Designing a nanobody against the bacterial toxin RelE

The site on RelE, an addiction module toxin, mixes two kinds of chemistry. Aromatic and aliphatic side chains from its helices and strands lie beside lysines and arginines, so a binder has to cover greasy surface while accommodating positive charge. Structures and outcomes here are all computed, and no experiment supports them.

Target sequence: MYELRYSNQFKRQYKKLRCSGRKRIVNELSAVVSLLAKGAVLPDKYHNHKLTGDLKNCWECHIAPDWLLFYKIYGDIVVLELVAMGSHGNLFK

Starting nanobody: QVQLQESGGGLVQAGDSLRLSCAASGRISSIDVMGWFRQAPGKEREFVAASGLGTGYADSVKGRFTISRNNAKNTVYLQMNSLKPEDTAVYYCVAIRNHIYYENLEPDDVDYWGQGTQVTVSS

Backbone model:
């Protein structure tokens, strides 16, 4: 069971997504976040994978073709970021 | 359409406890977060507490207020202990559809507002 923390960027992007009328994507994000809180294995459709290189302990999963969820694990805390398709180089900076 | 029915407000003395309740009815299947905001005279509505995947509290009430939820009854409760005069406000029940965070909520996050119940704490 992880403690989840939501970055300010996550909250801004989530408000945009929620206001976009794309209810299916909002529901997919909610399902993924719930599974992450429990430490459960994500279904294959989310393409969950660990990032390589300088982004240690960072993971990426695909909520939709144009929406990515990134998360970083700090012991029992997971920090979440939500990104509309863009550069990965700005994550967690 | 969601209706929120609040109860439990009133006049109490500093140091007293009070328990607010709020029942949700109507099209409630996608309500993920329920909670409470408050508005003191002359001030903006401010976040108090919310219940979703976990619980979140405003710093000013941590350790004194406890939120709990009975999902079978679609009811949220706010147990308010060690009340202070600065807790005097109209307390609003809130509900949010398809929402995953429950801390530091803002008024524009809220989909449904209750009518409010007055809590007055006298010294």
């Amino acid at each position: 069971m992880y403690e989840l923390r939501y970055s300010n960027q996550f909250k801004r992007q989530y408000k945009k997504l929620r206001c976009s009328g794309r209810k299916r994507i909002v529901n997919e994000l909610s399902a993924v976040v719930s599974l992450l809180a429990k430490g459960a294995v994500l279904p294959d459709k989310y393409h969950n994978h660990k990032l390589t290189g300088d982004l240690k302990n960072c993971w990426e999963c695909h909520i939709a073709p144009d929406w990515l969820l990134f998360y970083k694990i700090y012991g029992d805390i997971v920090v979440l970021e939500l990104v509309a398709m863009g550069s990965h180089g700005n994550l967690f900076k | 359409q969601v209706q929120l029915q609040e109860s439990g407000g009133g006049l109490v003395q500093a140091g007293d406890s009070l328990r607010l309740s709020c029942a949700a009815s109507g099209r409630i299947s996608s309500i993920d977060v329920m909670g409470w905001f408050r508005q003191a005279p002359g001030k903006e509505r401010e976040f108090v507490a919310a219940s979703g995947l976990g619980t979140g509290y405003a710093d000013s009430v941590k350790g004194r207020f406890t939120i709990s939820r009975n999902n079978a009854k679609n009811t949220v409760y706010l147990q308010m202990n060690s009340l202070k005069p600065e807790d005097t406000a109209v307390y609003y029940c809130v509900a949010i559809r398809n929402h995953i965070y429950y801390e530091n909520l803002e008024p524009d996050d809220v989909d449904y507002w209750g009518q409010g119940t007055q809590v007055t704490v006298s010294s």

Numbering runs sequentially along each chain rather than following an antibody scheme. At the start, the binder's I100 and Y101 in CDR3 lie against target Y6, F10 and Y14, its L53 in CDR2 rests on target V33 and S34, and three CDR3 aspartates pair with target K15 and R18. Every swap is made in the binder, on the best design so far, called the incumbent.

Trial 1. I31S replaces a CDR1 isoleucine that has no stable contact with RelE. The variant is predicted to bind more tightly and becomes the incumbent. The serine makes no steady contact either, but binder N98 gains a hydrogen bond to target N27, so the benefit may be indirect.

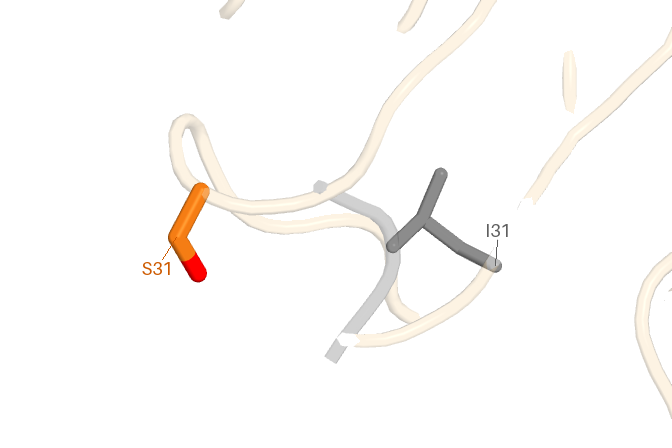
I31S, with the old binder laid onto the new pose and no target residue near enough to draw; close-ups show old side chains gray, new ones orange and target residues blue. Each close-up shows one of several predicted models, with close polar atoms joined by dashes; some don't hold up in repeat predictions, and the text doesn't count them.

Trial 2. H99R changes a CDR3 histidine lying against target Y14 and R18. Predicted binding is weaker, and the swap is dropped. The variant finds no reliable pose, leaving no contacts to explain the loss.

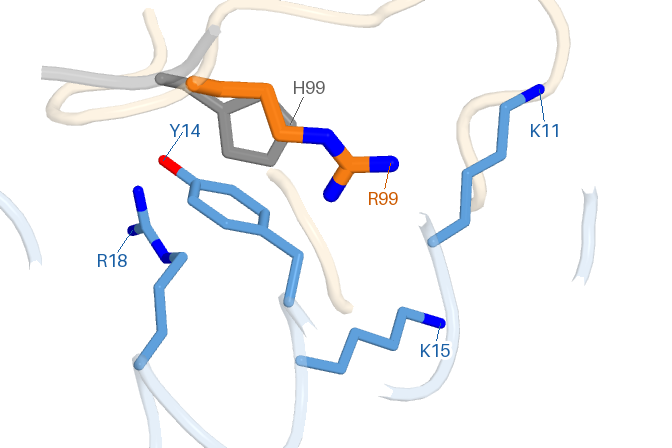
H99R laid onto the earlier pose, beside target K11, Y14, K15 and R18.

Trial 3. L53R puts a charge in place of the leucine resting on target V33 and S34. Predicted binding is about the same, so the incumbent stays. The arginine only grazes S34, and the binder's N98 and E103 lose backbone hydrogen bonds to target R18 and K11. These contacts seem to matter little in this pose.

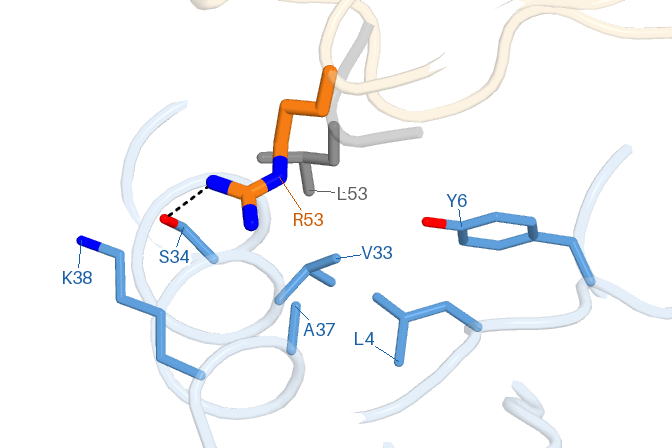
L53R with target L4, Y6, V33, S34, A37 and K38.

Trial 4. D111Q neutralizes a CDR3 aspartate that forms a salt bridge with target R18. The variant is predicted to bind about as well and is not kept. The glutamine has no lasting contact, which suggests the bridge contributes little.

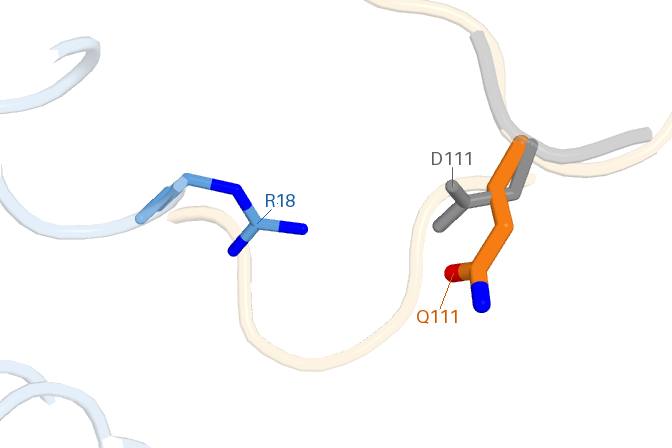
D111Q with target R18.

Trial 5. N104Y enlarges a CDR3 residue that just brushes target K11. This design is predicted to bind more weakly and is set aside. No dependable pose emerges; the ring may be too bulky for this part of the loop.

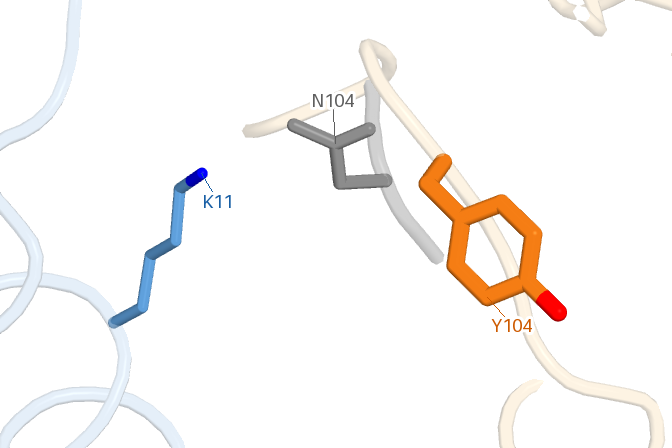
N104Y with target K11.

Trial 6. N104G removes that same side chain, with its slight touch on target K11. Tighter binding is predicted, making this the incumbent. The glycine holds no steady contact, and binder D108 loses its salt bridge to target K15. The gain may instead come from the backbone freedom glycine allows.

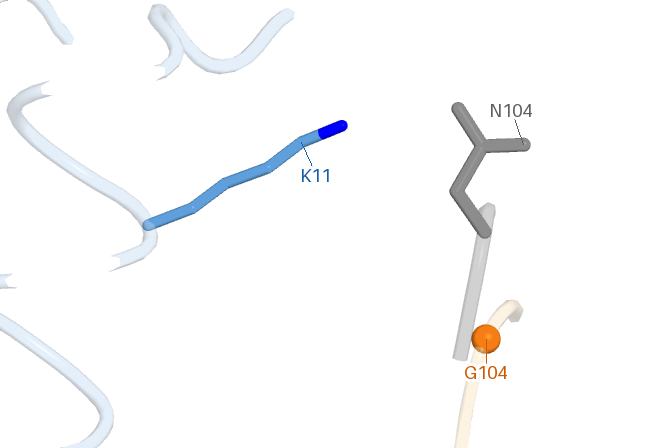
N104G with target K11.

Trial 7. N98I, Y101V and Y102W alter CDR3 together. Binder N98 hydrogen-bonds to target Y14, R18 and N27, Y101 lies against target Y6, K11 and Y14, and Y102 hydrogen-bonds to the backbone of target L4. The trio is predicted to bind more weakly and is discarded. I98 keeps the Y14 bond but merely packs against N27, V101 grazes Y6, and W102 takes over Y101's partners. Binder I100 also loses its backbone bond to Y6. Lost hydrogen bonds are a plausible cause, though no single swap can be blamed.

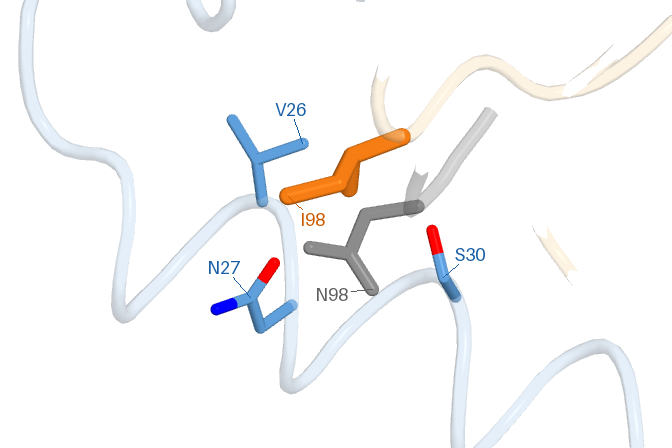
N98I with target V26, N27 and S30.

Trial 8. L53F, Y101R and Y102R replace the leucine touching target S34 and both tyrosines, which contact target L4, Y6, K11 and Y14. Predicted binding is far weaker, and none is kept. There is no reliable pose. Two arginines may suit this aromatic, positively charged patch poorly, but their effect cannot be separated from the phenylalanine's.

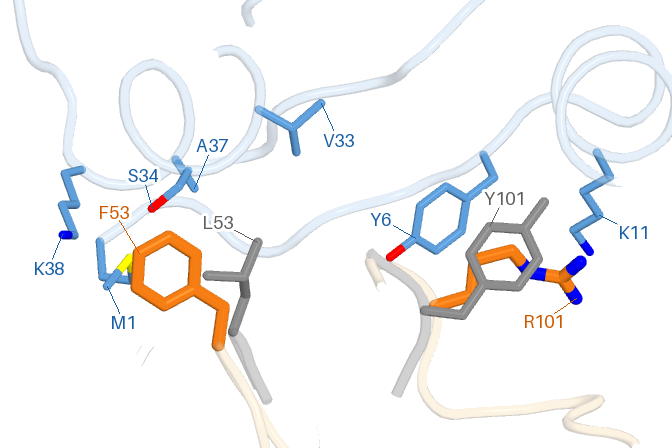
Y101R and L53F laid onto the earlier pose, with target M1, Y6, K11, V33, S34, A37 and K38.

Trial 9. H99R is tried on the incumbent carrying G104, where the histidine still lies against target Y14 and R18. It is predicted to bind far more weakly and is dropped. Again no trustworthy pose is available to show why.

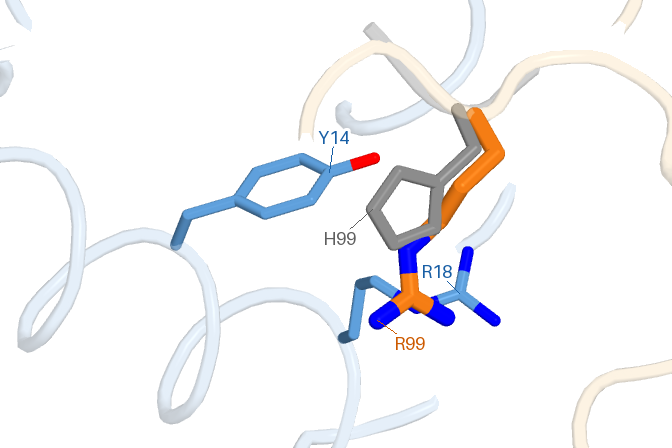
H99R with target Y14 and R18.

Trial 10. S30D adds a negative charge at a CDR1 position with no stable target contact. Predicted binding is essentially unchanged, and the incumbent stands. The aspartate finds no partner, while binder Y101 loses its packing against target K11 and binder E106 its salt bridge to target K15.

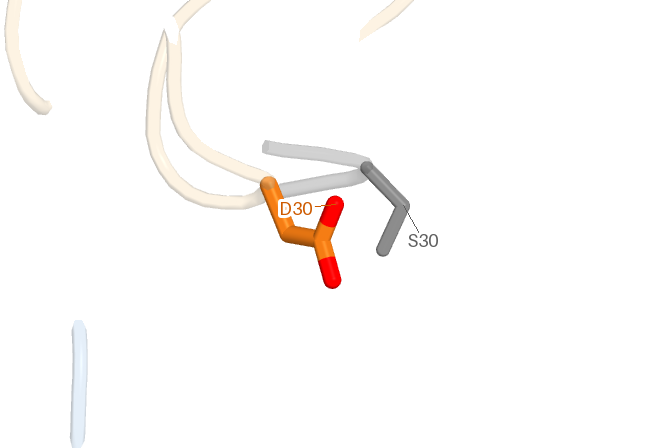
S30D, with no target residue near enough to draw.

Trial 11. H99E puts an acid in place of the histidine on target Y14 and R18. The variant is predicted to bind more weakly and is not kept. It has no reliable pose. With both charges failing on this incumbent, charge sign alone is an unlikely explanation.

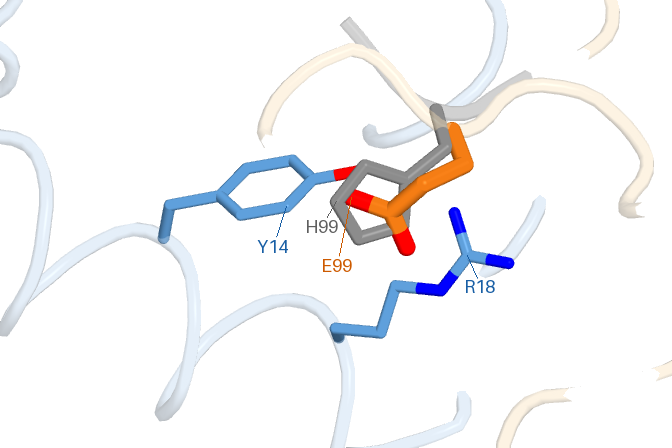
H99E with target Y14 and R18.

Trial 12. Y102W replaces the tyrosine that hydrogen-bonds to the backbone of target L4. Weaker binding is predicted, so tyrosine stays. The tryptophan only skims target Y6, although binder D108 regains its bridge to target K15. The larger ring probably cannot reproduce the tyrosine's fit and bond.

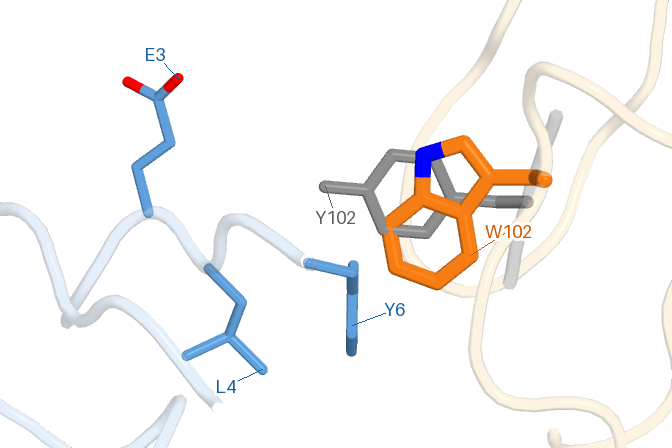
Y102W with target E3, L4 and Y6.

Trial 13. S30D, Y101I and D109E arrive together. Binder S30 has no steady contact, Y101 lies against target Y6, K11 and Y14, and D109 in CDR3 brushes target R18. The combination is predicted to bind more tightly and becomes the incumbent. D30 now forms a salt bridge with target K38, I101 grazes Y6, E109 still only brushes R18, and binder E106 loses its bridge to target K15. S30D alone made no real difference, so the new bridge presumably depends on one or both accompanying swaps.

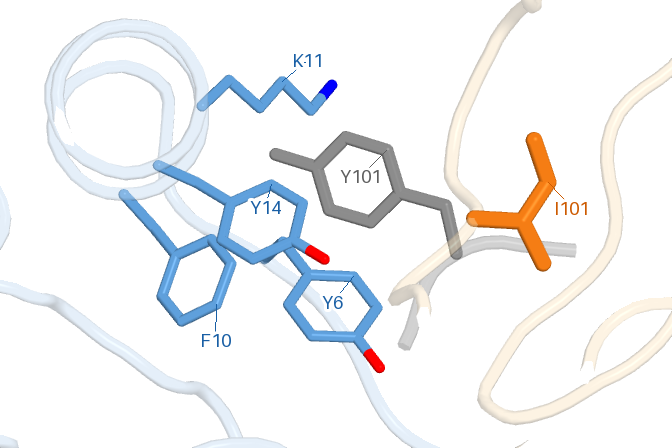
Y101I with target Y6, F10, K11 and Y14.

Trial 14. H99R is made on this incumbent, whose histidine packs against and hydrogen-bonds to target R18. The variant is predicted to bind more tightly and takes over. The arginine lies along target Y14 and R18, despite the latter's like charge. Binder E109 gains a salt bridge to R18, and binder S31 and N98 settle against target S30, though N98 loses its backbone bond to R18. The swaps from trial 13 apparently let the loop accommodate arginine, perhaps with E109 offsetting the repulsion.

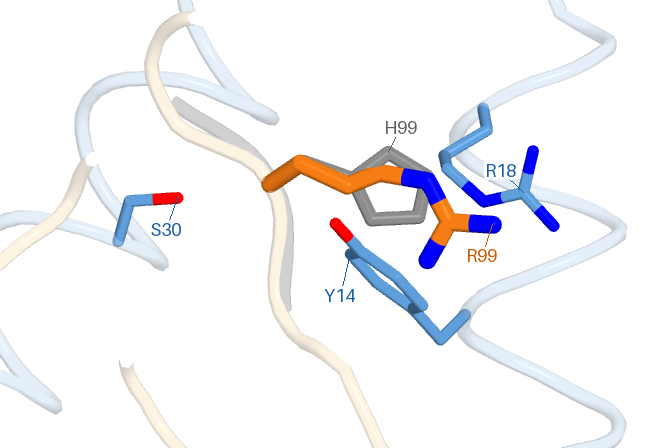
H99R with target Y14, R18 and S30.

Trial 15. R99E reverses the charge of the arginine lying on target Y14 and R18. Predicted binding is far weaker, and arginine is retained. The glutamate gains a salt bridge to R18 and a hydrogen bond to Y14. However, binder D30 loses its packing against target K38, and binder S31 and N98 lose contacts with target S30. The local charge pair seems to come at the expense of the wider fit.

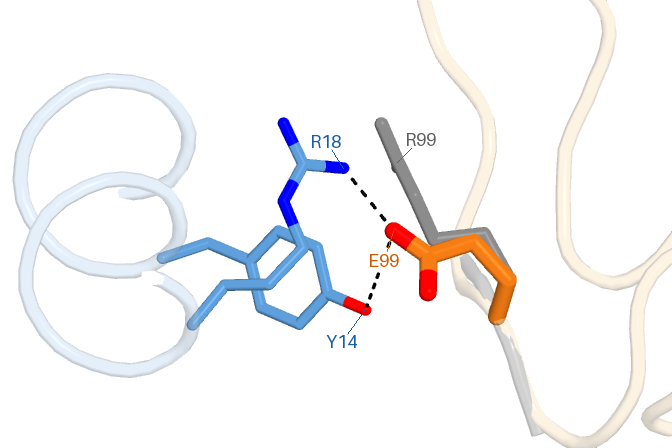
R99E with target Y14 and R18.

Trial 16. L53H changes a leucine that now nestles among target L4, S30, V33 and S34, with a backbone hydrogen bond to target Y6. The variant is predicted to bind far more weakly and is discarded. The histidine hydrogen-bonds to S34 and touches target A37 but loses the other partners. Leucine is more enclosed than in trial 3, which may explain why a polar replacement now costs so much.

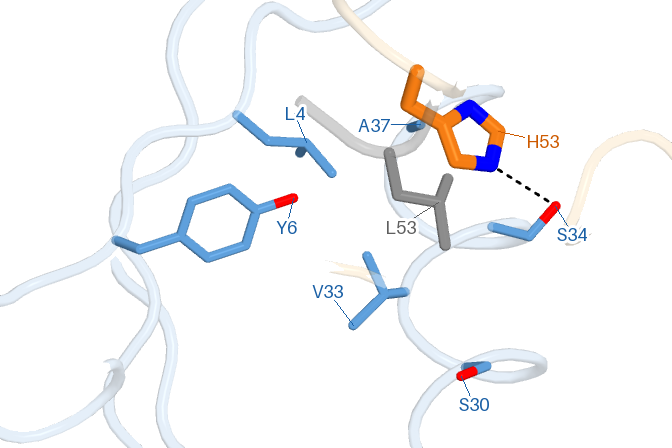
L53H with target L4, Y6, S30, V33, S34 and A37.

Trial 17. L53I, R99K and Y102R change that enclosed leucine, the arginine on target Y14 and R18, and a tyrosine that now packs against target Y6, F10, K11 and Y14 and hydrogen-bonds to K11's backbone. The design is predicted to bind more weakly, and the incumbent holds. The nanobody adopts a different pose: I53 meets target K72, Y74 and V79, K99 pairs with target E81, and R102 lies on target F70 and V83. Together, the swaps likely undermine the original fit.

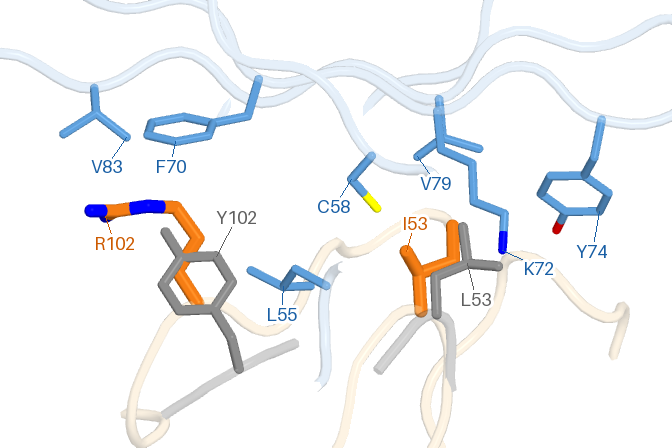
L53I and Y102R, with the old binder laid onto the new pose, near target L55, C58, F70, K72, Y74, V79 and V83.

The best design is the one from trial 14, carrying S30D, I31S, H99R, Y101I, N104G and D109E. It is predicted to bind far more tightly than the start, with a confidently modelled interface.

Final nanobody: QVQLQESGGGLVQAGDSLRLSCAASGRISDSDVMGWFRQAPGKEREFVAASGLGTGYADSVKGRFTISRNNAKNTVYLQMNSLKPEDTAVYYCVAIRNRIIYEGLEPDEVDYWGQGTQVTVSS

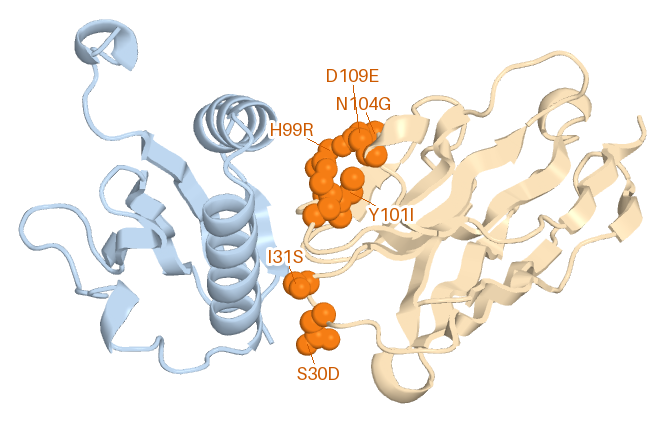
The final complex, with RelE pale blue, the nanobody pale orange and side chains that differ from the start as orange spheres.

The predictions favor a hydrophobic center: binder I100 and Y102 over target Y6, F10 and Y14, with L53 against target L4 and V33. Around it, binder N98 hydrogen-bonds to target N27 and S30, and acids at binder positions 30 and 109 meet target K38 and R18. Serine at binder position 31 and glycine at 104 are preferred, while 101 need not be aromatic. Arginine at 99 is favored only on the design already carrying D30, I101 and E109.

The predictions disfavor glutamate at binder position 99, tryptophan at 102, tyrosine at 104 and histidine at 53 once that position is enclosed, as well as the combinations that put arginine at 102. A salt bridge alone is a poor guide here, since those to target K15 prove dispensable and a new one to R18 does not make up for contacts lost elsewhere.